# Substitutions in a minibinder against a bacterial HEAT repeat protein

The target was a bacterial HEAT repeat domain-containing protein.

Target sequence: MMQASRNNLWLSKLTKIDLYQLIEEVKAGNSDAIAKATLFVAHESFGLWHNRARAKLCRHFKNHPPARENCDQMIDAVIQRLIDGRFSEQFIDQLSMAIRLDPKRMHAAAIAALTSEKAYVRRYAEQVIHILNSSSKAQLH

Starting binder sequence: MKEEILKSYKSDKVNGKDAKVILLVIEKDGKYDLYSKDDDEADLIMPNMTYKEVIELALDIIKNVGEENIKAIKFIKID

Folding the sequences together gives this model.
């Protein structure tokens, strides 16, 4: 069964080379690439490089956030992944970005995820809370 | 694990599309790490899980990505 969004079928066709180029264009500040990368992070598509690319993009956006609307779109997706247990390679990088961009929403999401019937969801919820507590100690500079 | 289960992860539902993802469950000292691997790289998904946790997560990954994208699941115990 395909899991790709029907509105964004081109996302499922992105290859390793496509993703590498997208990341480099985002780092160079290309506004069209940033918009495309935001959609890619916020939507579902599958392949090993897809979630690795999402992690790389999230590490970049953590320190170079795009417009607020784009941030909210990505944060919405990360919250839904946390609650649903739709985890992937380096998912902690998606969480770290969302925590930096909106710690209040992420705290609420983690509290909700603590009630999950899935043990591994509860484990990530605890990690989010731990990161939030650690950031109150000015861990990042 | 039965060969039939492994073969179900190799199905191709779209023209020319092949399953390339291998899930690796690495056991050391009673703890389990989950990786995904393609031709080029293996990436850690989550470390230091209990057996119950790693099985739940692996099954949910298979459900989320679709069985047609999973080539195999391998369990490896190391000292």
């Amino acid at each position: 069964m395909m899991q790709a969004s029907r509105n964004n079928l081109w996302l499922s066709k992105l290859t390793k080379i496509d993703l590498y180029q997208l990341i480099e264009e985002v780092k160079a500040g290309n506004s069209d690439a940033i918009a495309k990368a935001t959609l890619f992070v916020a939507h579902e598509s599958f392949g090993l490089w897809h979630n690795r690319a999402r992690a790389k993009l999230c590490r970049h956006f953590k320190n170079h956030p795009p417009a607020r609307e784009n941030c909210d779109q990505m944060i919405d997706a990360v919250i839904q992944r946390l609650i649903d247990g739709r985890f992937s390679e380096q998912f902690i990088d998606q969480l770290s970005m969302a925590i930096r961009l909106d710690p209040k929403r992420m705290h609420a999401a983690a509290i909700a995820a603590l009630t999950s019937e899935k043990a591994y969801v509860r484990r990530y919820a605890e990690q989010v809370i731990h990161i939030l507590n650690s950031s109150s100690k000015a861990q990042l500079h | 694990m039965k060969e039939e289960i492994l073969k179900s992860y190799k199905s191709d539902k779209v023209n020319g599309k092949d399953a390339k993802v291998i899930l690796l469950v690495i056991e050391k000292d009673g703890k389990y790490d989950l990786y995904s691997k393609d031709d080029d790289e293996a990436d850690l998904i989550m470390p230091n899980m209990t057996y119950k946790e790693v099985i739940e997560l692996a099954l949910d990954i298979i459900k989320n990505v679709g069985e047609e994208n999973i080539k195999a699941i391998k369990f490896i115990k190391i000292d």

All structures and binding effects described here were predicted by computation rather than measured.

## Candidate 1

The first substitution was E to R at position 53, in the binder's second helix. The starting design, which served as the baseline, had no reliable pose, so the glutamate's contacts were unknown. With arginine, the binder was predicted to hold the target more loosely. Its pose was also uncertain, leaving the decline unexplained, and E53 stayed.

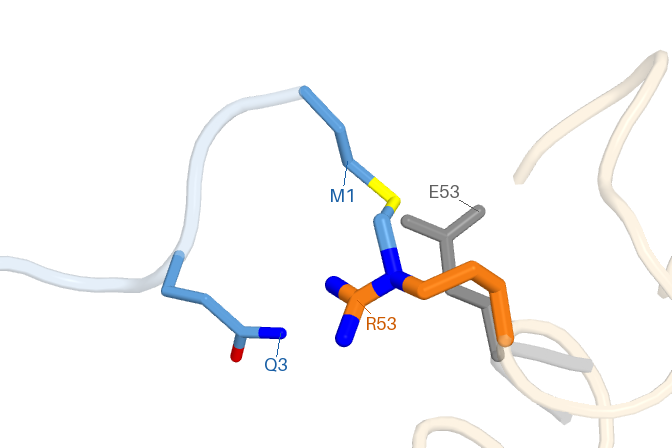
E to R at position 53, with the old binder laid onto the new pose, showing the old side chain in gray, the new one in orange and target M1 and Q3 in blue. Throughout, dashed lines are the polar contacts of just the one model drawn; only those that persist from model to model count as bonds in the text.

## Candidate 2

Next came I to H at position 45, in the third strand, where the isoleucine had no assignable partners. In terms of predicted binding, this was a step backward from the baseline. Histidine is more polar, but no dependable pose emerged to show whether that mattered. It was discarded.

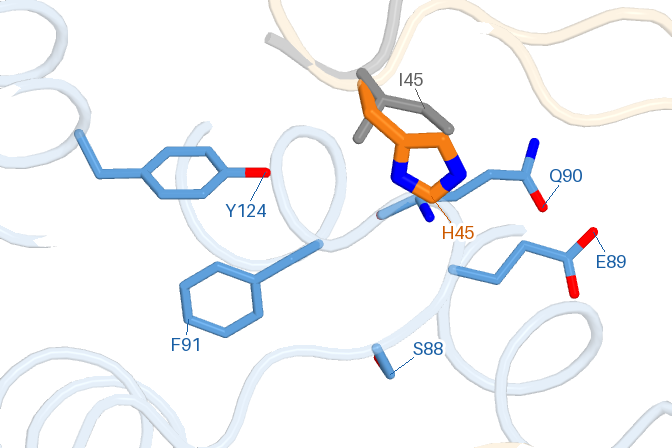
I to H at position 45, with the old binder laid onto the new pose, beside target S88, E89, Q90, F91 and Y124.

## Candidate 3

The same isoleucine, its contacts still unknown, was changed again: I to K at position 45. The computed outcome for binding was a decline. The complex remained too uncertain to suggest a cause, and I45 was retained.

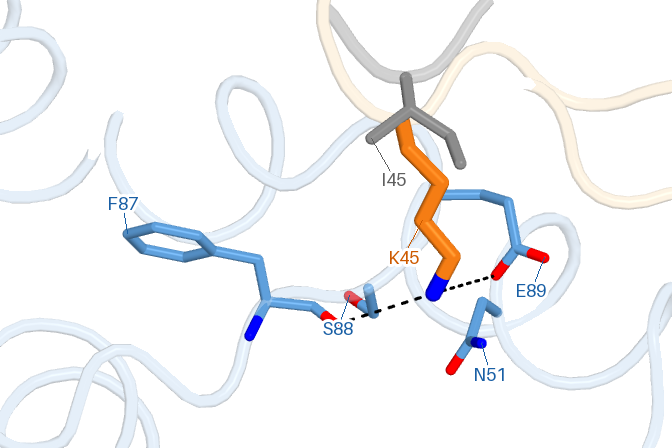
I to K at position 45, with target N51, F87, S88 and E89.

## Candidate 4

This candidate carried V to K at position 21, in the first strand, where the valine could not be placed against the target. The binder was predicted to bind far more tightly. It now adopted a well-defined pose in which K21 formed a salt bridge with target E89. This charge pair, unavailable to valine, probably anchored the binder. The candidate became the baseline.

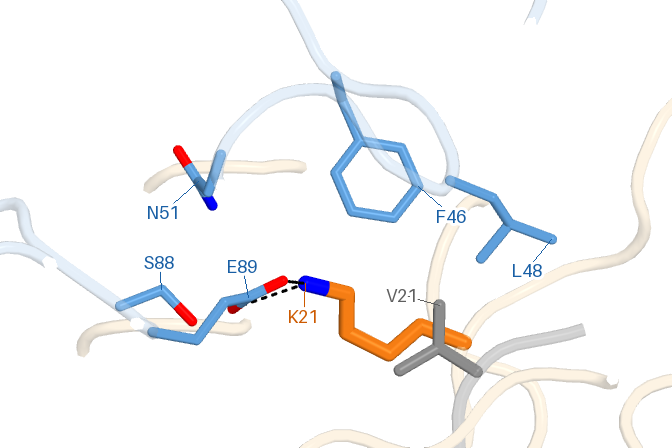
V to K at position 21, with target F46, L48, N51, S88 and E89.

## Candidate 5

D to L at position 43 replaced a third-strand aspartate that formed a salt bridge with target R52, hydrogen-bonded to Q90 and lay against the like-charged E89. For predicted binding, this was neither a gain nor a loss. Leucine rested against the same target residues, while binder D38 traded its salt bridge with target R52 for a hydrogen bond to the W49 backbone. Relief of repulsion may have offset the lost polar contacts. D43 stayed.

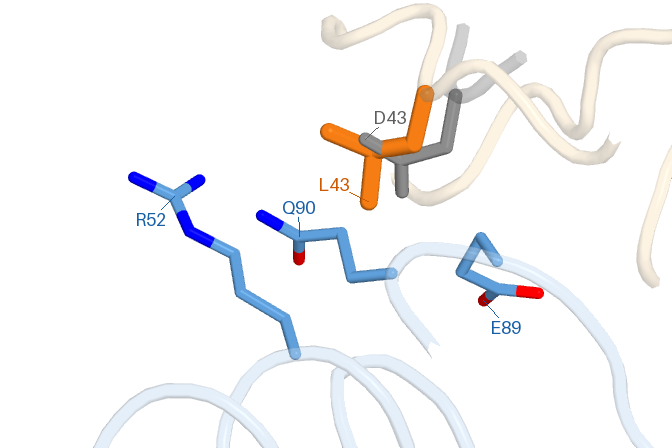
D to L at position 43, with target R52, E89 and Q90.

## Candidate 6

The lysine paired with target E89 was changed next: K to I at position 21. The outcome was a large decline in predicted binding. The binder no longer had a reliable pose. Isoleucine, like valine, is branched and uncharged, which supported the inference that this site needed a positive partner for target E89. K21 was retained.

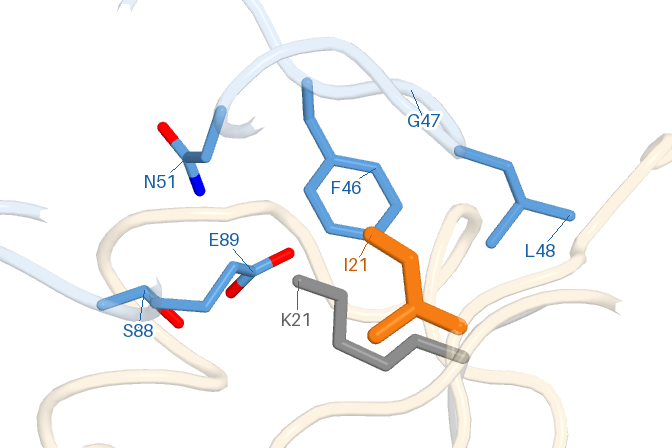
K to I at position 21, with the variant laid onto the earlier pose, near target F46, L48, S88 and E89.

## Candidate 7

A to V at position 19 enlarged a loop residue that only grazed target L48. The candidate was predicted to bind much like the baseline. Valine also just brushed that leucine, so its extra carbons apparently buried little surface. Binder D38 gained a hydrogen bond to the target's W49 backbone without evident benefit, and A19 stayed.

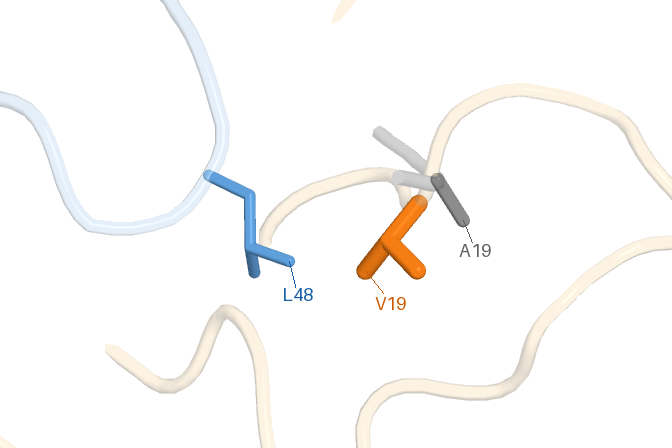
A to V at position 19, with target L48.

## Candidate 8

N to R at position 64 altered a second-helix residue that lay against target R86. In terms of predicted binding, this was an improvement over the baseline. Arginine kept that contact, reached target F46 and hydrogen-bonded to the backbone of target F87. Its length and hydrogen-bond donors probably suited the site.

Elsewhere, binder S36 gained a hydrogen bond to target E89, binder L44 paired backbones with target Q90, and binder I45 shifted from target E89 to F87. Binder D43 no longer sat near the charge of target E89, though binder P47 lost a backbone hydrogen bond to target R123. R64 was carried forward.

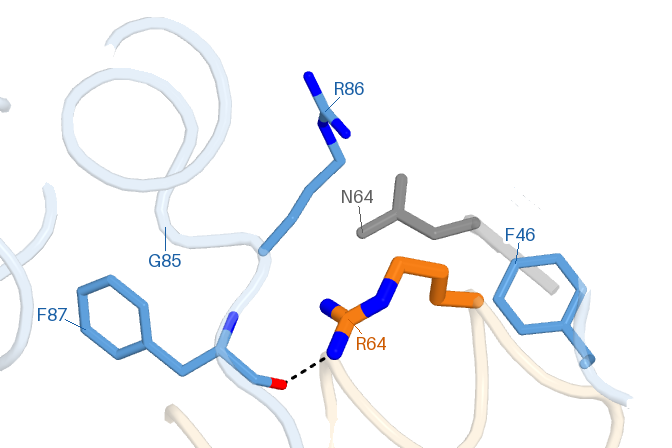
N to R at position 64, with target F46, G85, R86 and F87.

## Candidate 9

The arginine contacting target F46, R86 and F87 was then exchanged: R to M at position 64. The modelled outcome was weaker binding. Methionine still touched target F46 and R86 but could not hydrogen-bond to the F87 backbone, and binder D43 and I45 lost some packing. Length alone thus seemed insufficient without a polar tip. R64 remained.

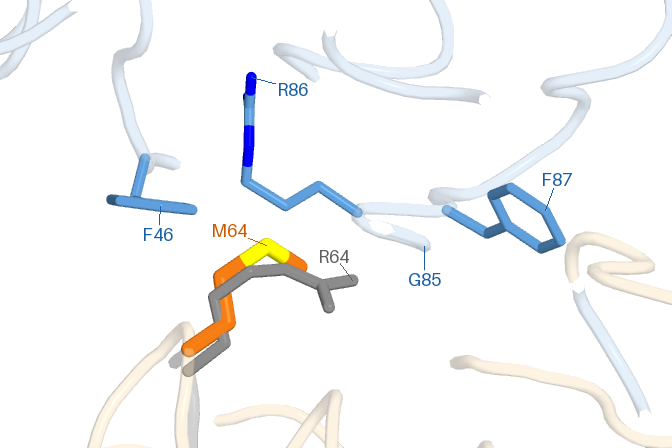
R to M at position 64, with target F46, G85, R86 and F87.

## Candidate 10

Two loop substitutions came together, D to E at position 38 and E to N at position 41. Both old residues formed salt bridges with target R52. The resulting binder was predicted to grip the target more tightly.

E38 lay against target L48 and hydrogen-bonded to the W49 backbone, despite approaching the like-charged E89, while N41 only skimmed target R52. Binder D39 took up a salt bridge with that arginine, binder A19 settled against target L48, and binder V65 lost contact with target F46. The rearranged loop may have fitted better, but neither substitution could be credited alone. Both entered the baseline.

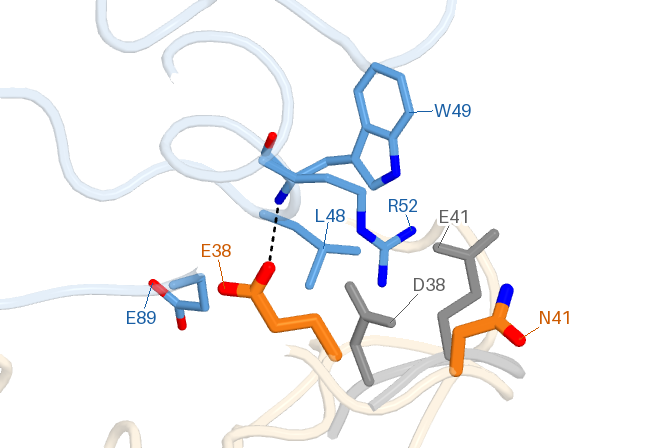
D to E at position 38 and E to N at position 41, with target L48, W49, R52 and E89.

## Candidate 11

E to W at position 56 replaced a second-helix glutamate that contacted target K118 and Y120 and hydrogen-bonded to the A119 backbone. For predicted binding, this was a large step backward. Tryptophan made only glancing contact with target Y120, and binder D39, D43 and E53 lost contacts, although I45 gained one with target E89. The bulky ring probably fitted poorly and disturbed the wider interface. It was not kept.

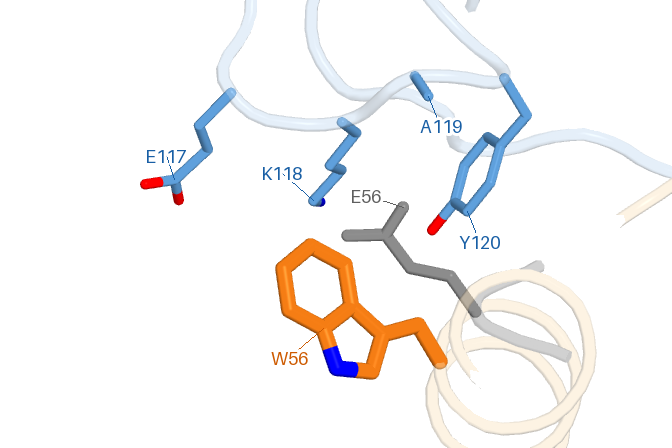
E to W at position 56, with target E117, K118, A119 and Y120.

## Candidate 12

E to D at position 53 shortened a side chain that lay along target A119, Y120 and R123 and formed a salt bridge with the last. The computed outcome for binding was a decline. Aspartate scarcely reached target A119 and Y120 and lost the salt bridge, while several other contacts shifted. Since the charge was unchanged, reach was the likely difference. E53 stayed.

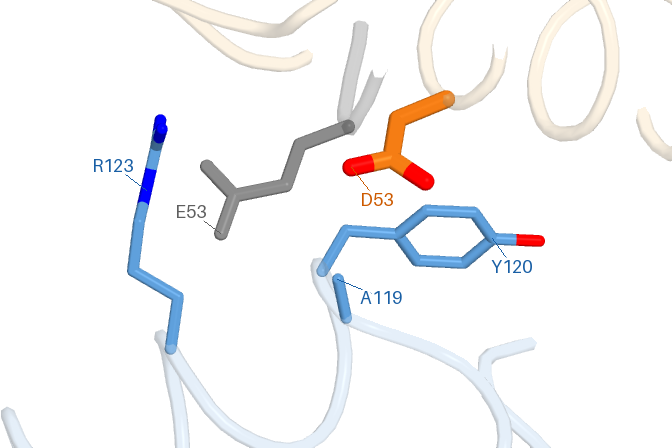
E to D at position 53, with target A119, Y120 and R123.

## Candidate 13

This candidate combined L to Q at position 44, in the third strand, with M to G at position 49, in the following loop. L44 shared a backbone hydrogen bond with target Q90, and M49 lightly touched target Y120 and R123. The binder was predicted to bind far more loosely.

Q44 preserved the backbone bond, and G49 grazed only target R123. Binder I45 and P47 gained contacts, but binder M46 lost its packing with target F87 and R123, as did binder A19 with target L48. Removing two hydrophobic side chains may have loosened the binder's local structure, though their effects could not be separated. Both substitutions were dropped.

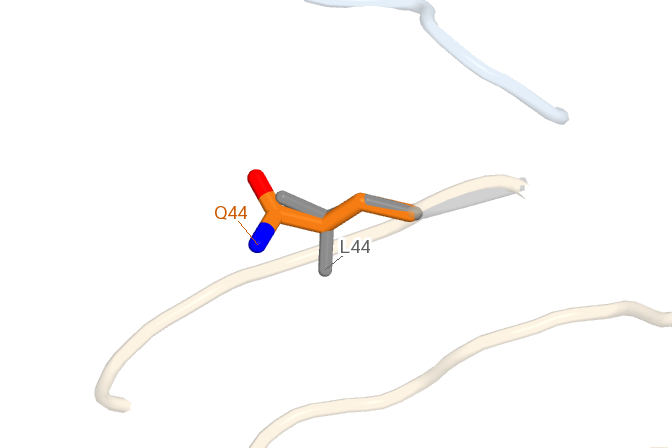
L to Q at position 44, with no target residue near enough to be drawn.

## Candidate 14

E to D at position 56 shortened the glutamate that met target K118, A119 and Y120. In terms of predicted binding, it was neither a gain nor a loss. Aspartate kept only the contact with target Y120, and binder D60 lost its packing against that ring. The lost contacts therefore seemed dispensable, pointing to bulk as tryptophan's likely problem. The baseline kept E56.

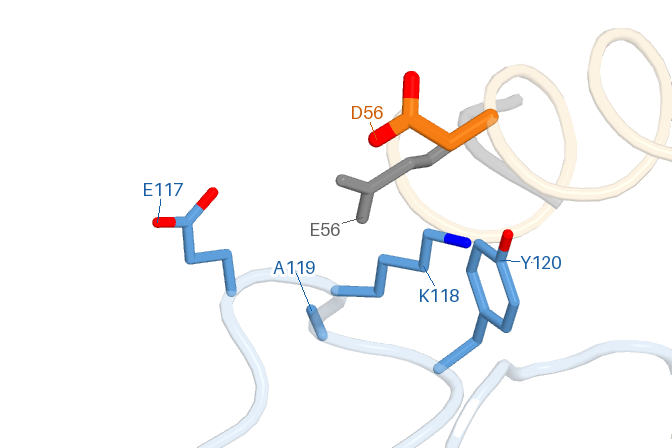
E to D at position 56, with target E117, K118, A119 and Y120.

## Candidate 15

A second-helix leucine nestled against target F87 and Y120 was changed: L to F at position 57. The outcome was a steep decline in predicted binding. Phenylalanine touched the same rings, but binder L44 lost its backbone bond to target Q90, binder I45 its contact with target F87, and binder D39 its salt bridge with target R52. The larger, rigid side chain may have wedged the surfaces apart. L57 was retained.

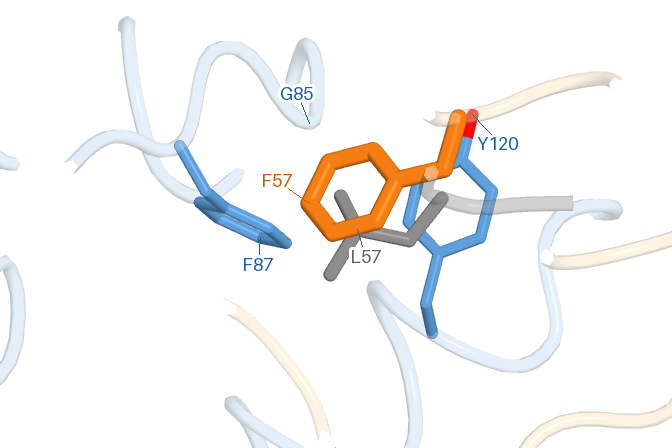
L to F at position 57, with target G85, F87 and Y120.

## Candidate 16

D to Q at position 39 neutralized a loop residue that formed salt bridges with target K16 and R52. The candidate was predicted to bind about as tightly as the baseline. Glutamine instead leaned on target L48, while binder N41 and V65 gained packing with target R52 and F46, respectively. Either this compensated or the salt bridges had contributed little. D39 stayed.

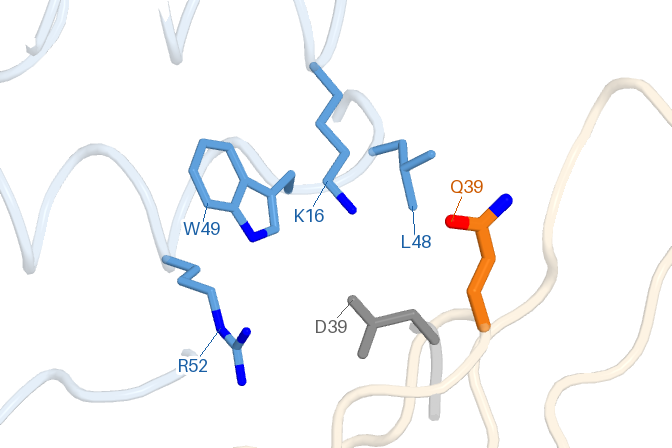
D to Q at position 39, with target K16, L48, W49 and R52.

## Candidate 17

K to L at position 17 replaced a loop lysine with no persistent target contact. Predicted binding was essentially level with the baseline. Leucine found no lasting partner either, suggesting that the position lay outside the working interface. It was not adopted.

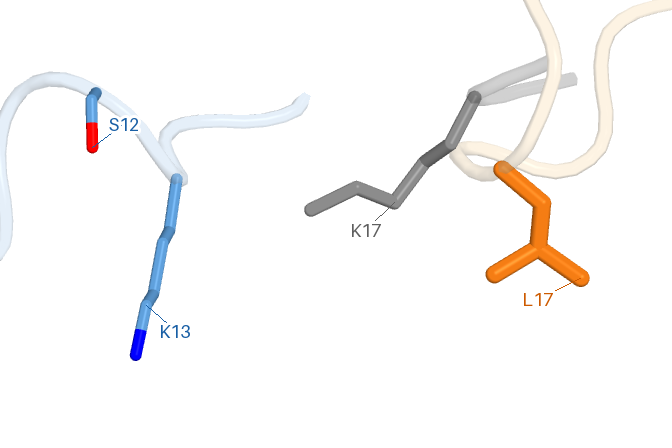
K to L at position 17, with target S12 and K13.

## The best design and the target's preferences

Candidate 10 was the best overall and was predicted to bind far better than the start, with a confidently modelled interface. It carried V to K at position 21, D to E at position 38, E to N at position 41 and N to R at position 64.

Final binder sequence: MKEEILKSYKSDKVNGKDAKKILLVIEKDGKYDLYSKEDDNADLIMPNMTYKEVIELALDIIKRVGEENIKAIKFIKID

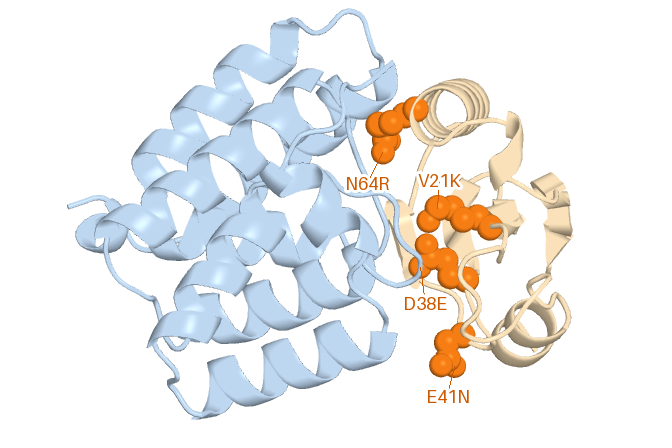
The final complex, with the target in pale blue, the binder in pale orange and side chains that differ from the start as orange spheres.

The predictions favored, above all, a positive lysine at binder position 21 facing target E89. They also favored long polar side chains at two helical sites: arginine at 64 to reach the target's F87 backbone, and glutamate at 53 to pair with target R123. The target's aromatic patch of F87 and Y120 was covered by the binder's nonaromatic hydrophobic residues I45, M46 and L57, beside the backbone bond between binder L44 and target Q90. Near target L48, W49 and R52, binder E38 and N41 were favored as a pair.

Binder positions 17, 19, 39 and 43 tolerated the substitutions tried, and position 56 accepted either acidic residue. The predictions argued against branched hydrophobic residues at 21, histidine or lysine at 45, arginine or aspartate at 53, methionine at 64, the joint removal of L44 and M49, and bulky aromatic rings at 56 or 57.